Designing a nanobody against a Deinococcus HAD family hydrolase

This site on a HAD family hydrolase from Deinococcus poses a mixed chemical problem. Its loops and helices carry several acidic groups, which are costly to pull out of water, alongside proline, alanine and aromatic side chains. A binder, here a nanobody, has one small surface with which to meet both kinds of chemistry.

Target sequence: MDPEPLSRPLLVLDLDEALWLGQEDPGAPAGVRFRLRPHLGTFLERALQSYDLAVWTAATEDWMMAGLAAINEATGIDVASRAFFLWHRTRCTPTRNEWGELEWHKPARKFKARWIQRRYPQGRILVIDDRASNYATGYGHLVKVSEWQGDPQDEELLLLAEYLTLIAGVPNFRCLEKRGWRSQVKARL

Starting nanobody: QVQLVESGGGLVQAGGSLRLSCAASGSTSSYFSLGWYRQAPGKQRELVATIRSFGPPKYADSVKGRFTISRDNAKNTVYLQMNSLKPEDTAVYYCRHKQFSKYDSTEYWGQGTQVTVSS

Co-folded model of the target and the binder:
């Protein structure tokens, strides 16, 4: 008997320094301005063609929601309402690194919850994060992106959109070598 | 520390109007939402209206069209204009100021102001 067709994969997005920079701005209504990484709208449109979305940030819920509202205002894409889940700091594990600094890790075992596994097999969950240490126990899920520091010429999200399109049909993302993904995309172009 | 002081409550006949004010003082920073909640005797505190740092104001269904929330950033004050008041609007009204940063979020509440609507 033929196997069932692959369901849509889940793309779990990091936010700060991956999709935007949140900056203090005393002139803004909330005292904060969210600068969006270049090509974010195009990236989200392309990702939605093949992936369901979710969010996992180490920031507070309020910070997450304010930034997602800024995305909706700028792009017309309401990530907050589309996301399968919106996880924030309360789902992270606080850990101290070798210098004693507090870090907020994202334990991938939380993807094993039955309500997630009903729709998304483990091999069909992909995570985007600028910090690999966040997924120390879940490397196989990770596509690591560069930390965005405000360069308006940044093209990371365009390259990432190409890569996500290329791999969308792979049955088990955890079997792919993803550390060299940019080179794979650039060689194809 | 943020301190919130509500004013403008009182006794009013049905069909009347009141304007509540909530002045914030102390260490204020960015905010996520400012809002009004109310609690009638024996009931849970419920949302009346909120205004966020983004998006339009939101209202409980029971007050839509009658109540208007607004803010004055220069005075750090939020207002609730209550028109066409009904006896079921009788409650203690609380101001809430929710502030955020990337890694912390804190709620502040006022002491409440009584609104009583007589039939």

Every structure and every effect on binding described here comes from computation, not experiment. Residues are numbered sequentially along each chain, not by an antibody scheme. Each step mutates the running best nanobody and is compared with it.

Step 1. Is S30→N + S33→N, in the binder's CDR1 loop, affinity-enhancing, affinity-reducing or affinity-neutral?

Prediction: Affinity-enhancing. The starting nanobody cannot be placed reliably on the target, whereas this variant can. Its N33 hydrogen bonds to target D62, while its N30 finds no lasting partner. Asparagine reaches further than serine, which may help it donate to the carboxylate, but neither mutation is tested alone. Both are carried forward.

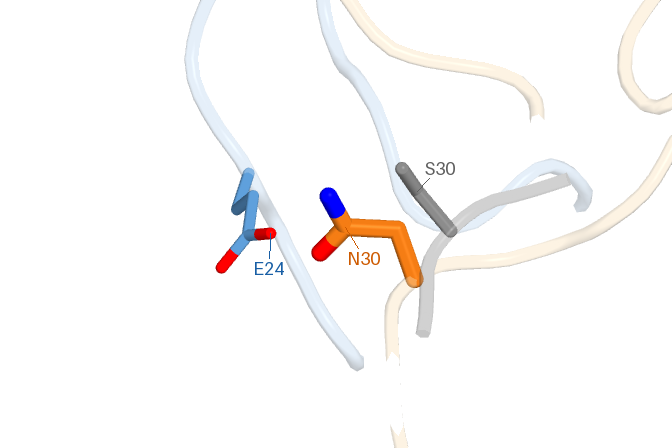
S30→N near target E24, with the old binder laid onto the new pose, the old side chain in gray, the new one in orange and the target in blue. The close-ups each come from a single predicted structure, whose polar contacts are dashed; only those that persist from model to model count as bonds in the text.

Step 2. Where does the Y31→N + S53→F variant land relative to the running best?

Prediction: Above it. In CDR1, Y31 lies against target A30 and G31, whereas N31 only grazes A30. In CDR2 the trade is reversed: S53 hardly reaches target A30, but F53 covers both it and P29. A phenyl ring suits these nonpolar residues and may more than repay the lost tyrosine contact. Both mutations stay.

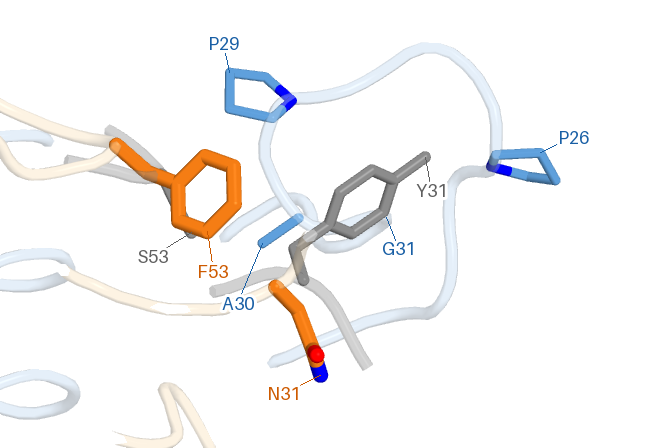
Y31→N + S53→F with target P26, P29, A30 and G31.

Step 3. What is the expected binding outcome of K102→R in CDR3?

Prediction: Probably improved binding. Lysine and arginine both form salt bridges with target D16 and E17, rest against D16 and W63, and share a backbone hydrogen bond with T60. Arginine's broad, flat guanidinium group may serve two carboxylates better than lysine's amine does. Elsewhere, binder N31 now settles against target A30 and hydrogen bonds to its backbone. R102 joins the running best.

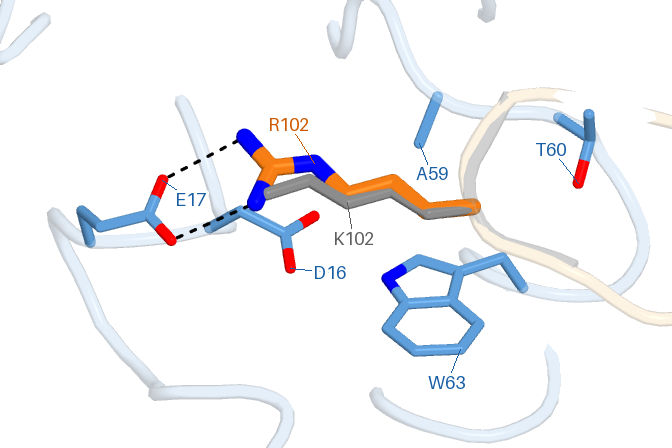
K102→R with target D16, E17, A59, T60 and W63.

Step 4. Will D104→A, in CDR3, let the binder engage the target more strongly?

Prediction: No, less strongly. Either residue merely brushes target T60, so the local contacts do not explain the drop. Further away, binder N31 and F100 stop packing against target A30, while binder N30 picks up contacts with target P29 and A30. The effect may be indirect, and D104 stays.

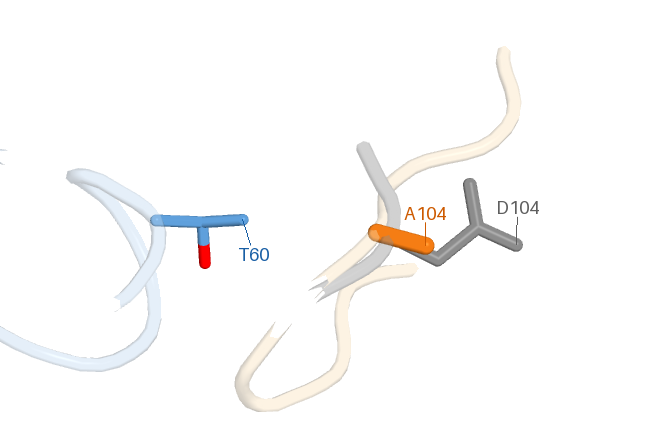
D104→A beside target T60.

Step 5. Is L34→E, in CDR1, worth making?

Prediction: Probably not; binding is expected to fall. Neither side chain has a steady hold on the target, yet binder N31 loses its hydrogen bond and packing with target A30. This position usually faces a nanobody's core, where a charge could unsettle the loop. The leucine is retained.

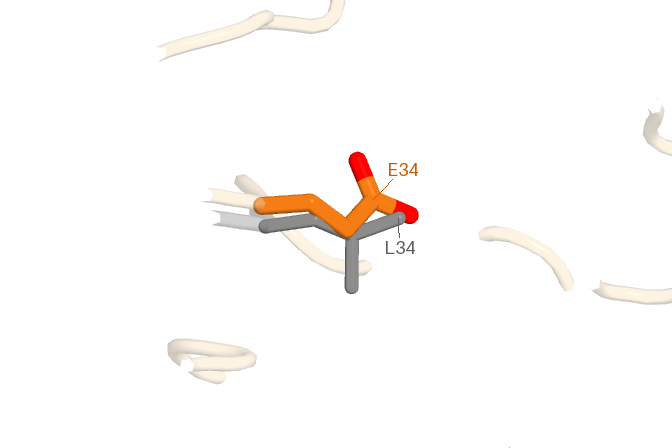
L34→E, with no target residue close enough to be drawn.

Step 6. Does the D104→L variant bind the target more tightly than the running best does?

Prediction: No, far less tightly. Leucine, like aspartate, only skims target T60, but the nanobody shifts position. Binder N31 and F100 lose their hold on target A30, while binder F54 reaches it and binder R52 gains salt bridges to target E61 and D62. Since both nonpolar replacements lose, the aspartate may help maintain CDR3's shape. It stays.

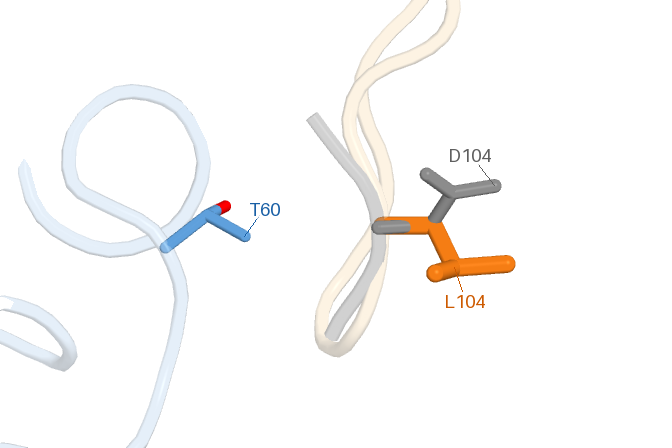
D104→L beside target T60.

Step 7. Is F100→I + Y103→K, in CDR3, affinity-enhancing, affinity-reducing or affinity-neutral?

Prediction: Strongly affinity-reducing. Binder F100 spans target A30, D62, W63 and A66; isoleucine keeps D62 and W63 and adds V32, but misses both alanines. Binder Y103 leans on target R89, whereas K103 makes only a backbone hydrogen bond there. The pose moves, again bringing binder R52 to target E61 and D62. Lost aromatic surface is a plausible cause, though the two mutations' shares are unknown. Neither is kept.

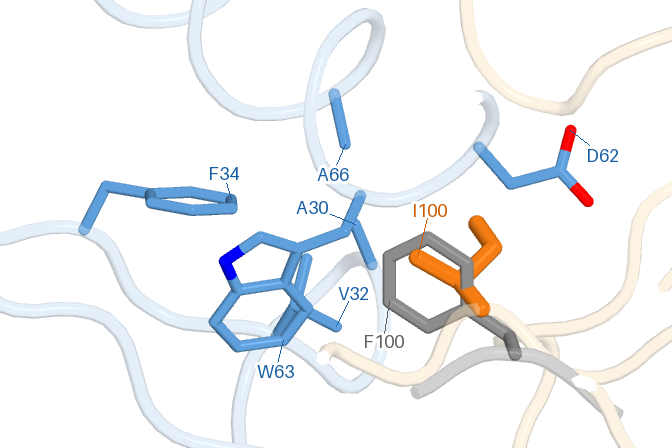
F100→I with target A30, V32, F34, D62, W63 and A66.

Step 8. Where does R52→N, in CDR2, land relative to the running best?

Prediction: Above it. Neither the old nor the new residue touches the target consistently, so the contacts offer no explanation. The arginine does form salt bridges in steps 6 and 7, but only in shifted poses, so removing it might disfavor a competing arrangement. N52 is carried forward.

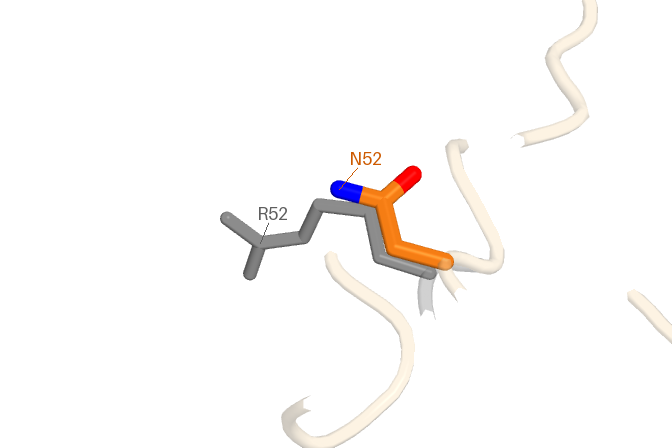
R52→N, with no target residue near enough to be shown.

Step 9. What is the expected binding outcome of N31→L + R102→V?

Prediction: Probably greatly diminished binding. Binder position 31 trades target A30 for E24 and V32. Binder V102 keeps the backbone bond to target T60 and touches A59 and W63, but cannot pair with D16 and E17. Binder F53 and F54 also come away from target P29. The missing charge is a likely contributor, though this pair does not isolate it. Both mutations are dropped.

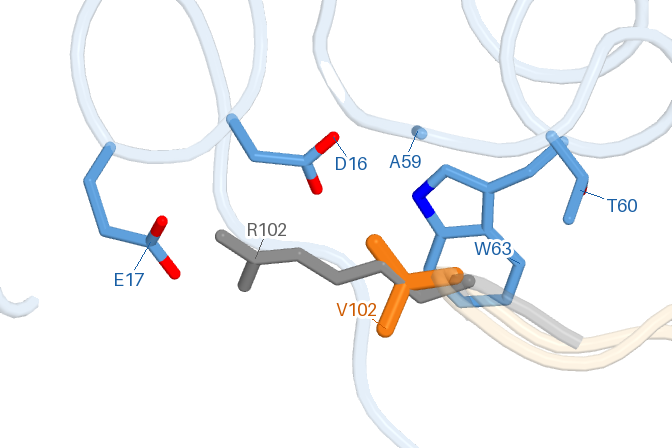
R102→V with target D16, E17, A59, T60 and W63.

Step 10. Will Y103→L let the binder engage the target more strongly?

Prediction: No, much less strongly. Leucine still rests against target R89 and even adds a backbone hydrogen bond there. However, the nanobody moves: its F54 leaves target P29 and F34 for A69, and its N31 slips off target A30. The tyrosine ring may help set the angle of the whole interface. Y103 remains.

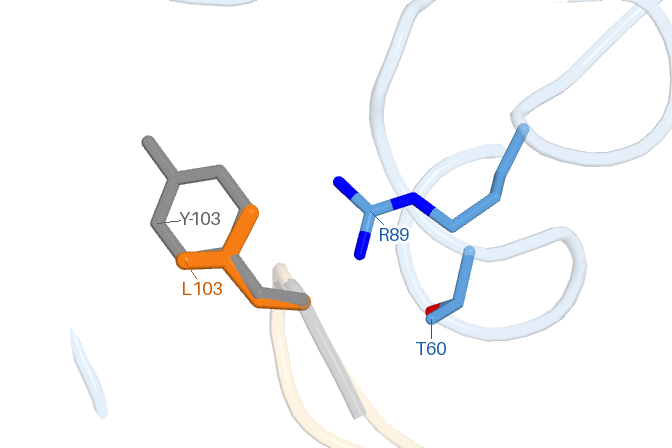
Y103→L with target T60 and R89.

Step 11. Is R102→G worth making?

Prediction: Probably not; binding is expected to fall sharply. Glycine loses the salt bridges to target D16 and E17 and the backbone bond to T60, leaving a faint touch on W63. The pose changes, and binder N33 no longer bonds to target D62. Removing the side chain probably both unmoors CDR3 and makes it more flexible. The running best is unchanged.

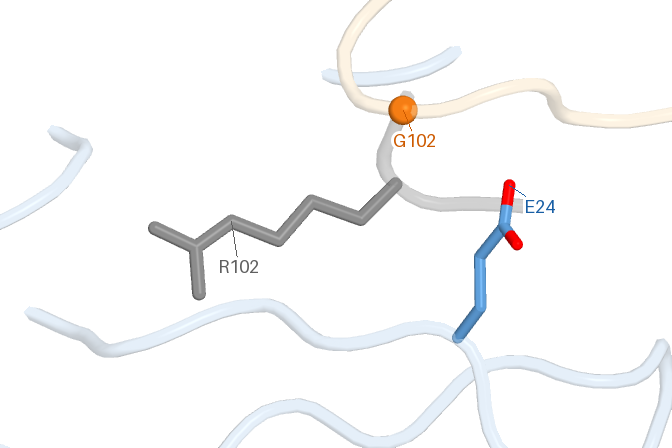
R102→G near target E24, with the old binder laid onto the new pose.

Step 12. Does the R102→W variant bind the target more tightly than the running best does?

Prediction: No, far less tightly. Tryptophan fits against target D16, A58, A59 and W63, hydrogen bonds to D16 and preserves the backbone bond to T60. What it lacks is the salt bridges. Together with valine and glycine, it suggests that this acidic spot needs a positive charge, for which extra packing is no substitute. R102 stays.

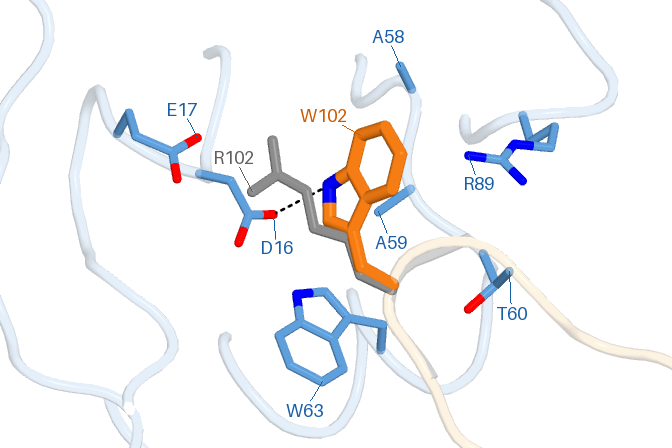
R102→W with target D16, E17, A58, A59, T60, W63 and R89.

Step 13. Is N33→E + F53→V affinity-enhancing, affinity-reducing or affinity-neutral?

Prediction: Affinity-reducing, by a wide margin. Binder E33 loses asparagine's hydrogen bond to target D62, replacing a donor with a like charge. Binder V53 still meets target P29 and A30, though with a smaller side chain, and binder N31, F54 and S105 each lose some packing. Repulsion and reduced coverage could both contribute. Neither mutation is kept.

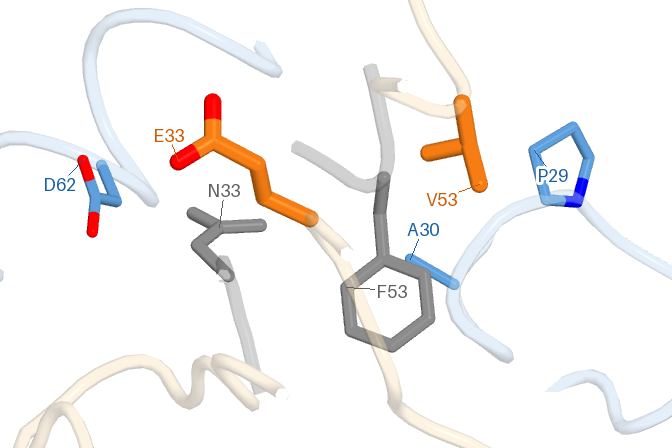
N33→E + F53→V with target P29, A30 and D62.

Step 14. Where does K98→Y + S101→V, in CDR3, land relative to the running best?

Prediction: Far below it. In the running best, K98 forms a salt bridge with target D62, and S101 has a backbone hydrogen bond with target T60. The variant has no dependable placement, so its contacts cannot be read. The lost charge, crowding by the larger side chains, or both may be responsible. The pair is discarded.

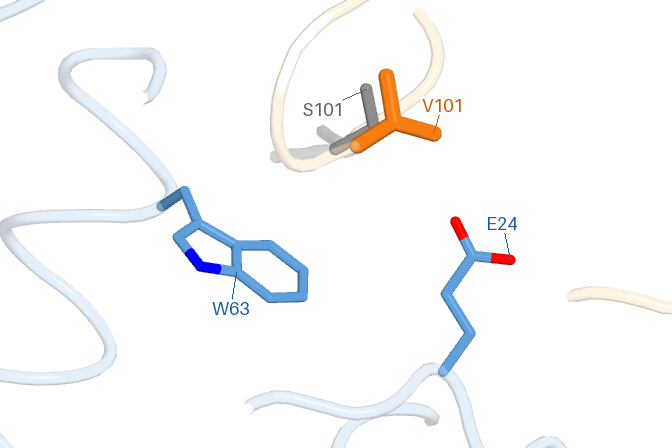
S101→V with target E24 and W63.

Step 15. What is the expected binding outcome of F54→L + S101→A?

Prediction: Probably much weaker binding. In CDR2, F54 reaches target P29, F34 and A66, while leucine keeps only A66. Binder A101 preserves the backbone bond to target T60. This points to the lost ring as the likelier cause, although a role for the serine hydroxyl cannot be excluded. Both original residues stay.

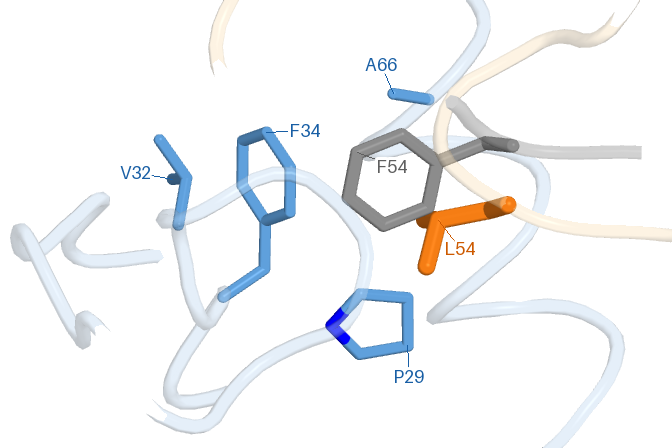
F54→L with target P29, V32, F34 and A66.

The overall best is the design from step 8, carrying S30→N + Y31→N + S33→N + R52→N + S53→F + K102→R. It is predicted to bind far better than the start, and its interface is modelled with confidence.

Final nanobody: QVQLVESGGGLVQAGGSLRLSCAASGSTSNNFNLGWYRQAPGKQRELVATINFFGPPKYADSVKGRFTISRDNAKNTVYLQMNSLKPEDTAVYYCRHKQFSRYDSTEYWGQGTQVTVSS

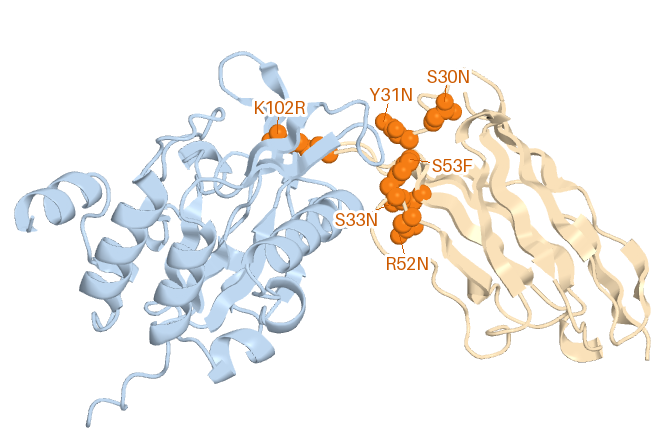
The final complex, with the target in pale blue, the binder in pale orange and the side chains that differ from the start as orange spheres.

What does this target want from a binder? At its acidic residues, the predictions favor positive charges and hydrogen bond donors: arginine at binder position 102 for target D16 and E17, and binder K98 and N33 for target D62. Around them they favor aromatic rings, with binder F53, F54 and F100 covering target P29, A30, F34, W63 and A66, and binder Y103 against target R89. Binder N31 on target A30, and binder S101 and S105 at target T60, complete the interface. The evidence is firmest for binder R102 and Y103, since each is tested alone.

Away from the main contacts, the predictions favor binder L34, N52 and D104. They argue against an uncharged residue at binder position 102 and, less directly, against an acid facing target D62. They also disfavor swapping the interface rings for aliphatic side chains, even where the local contact survives.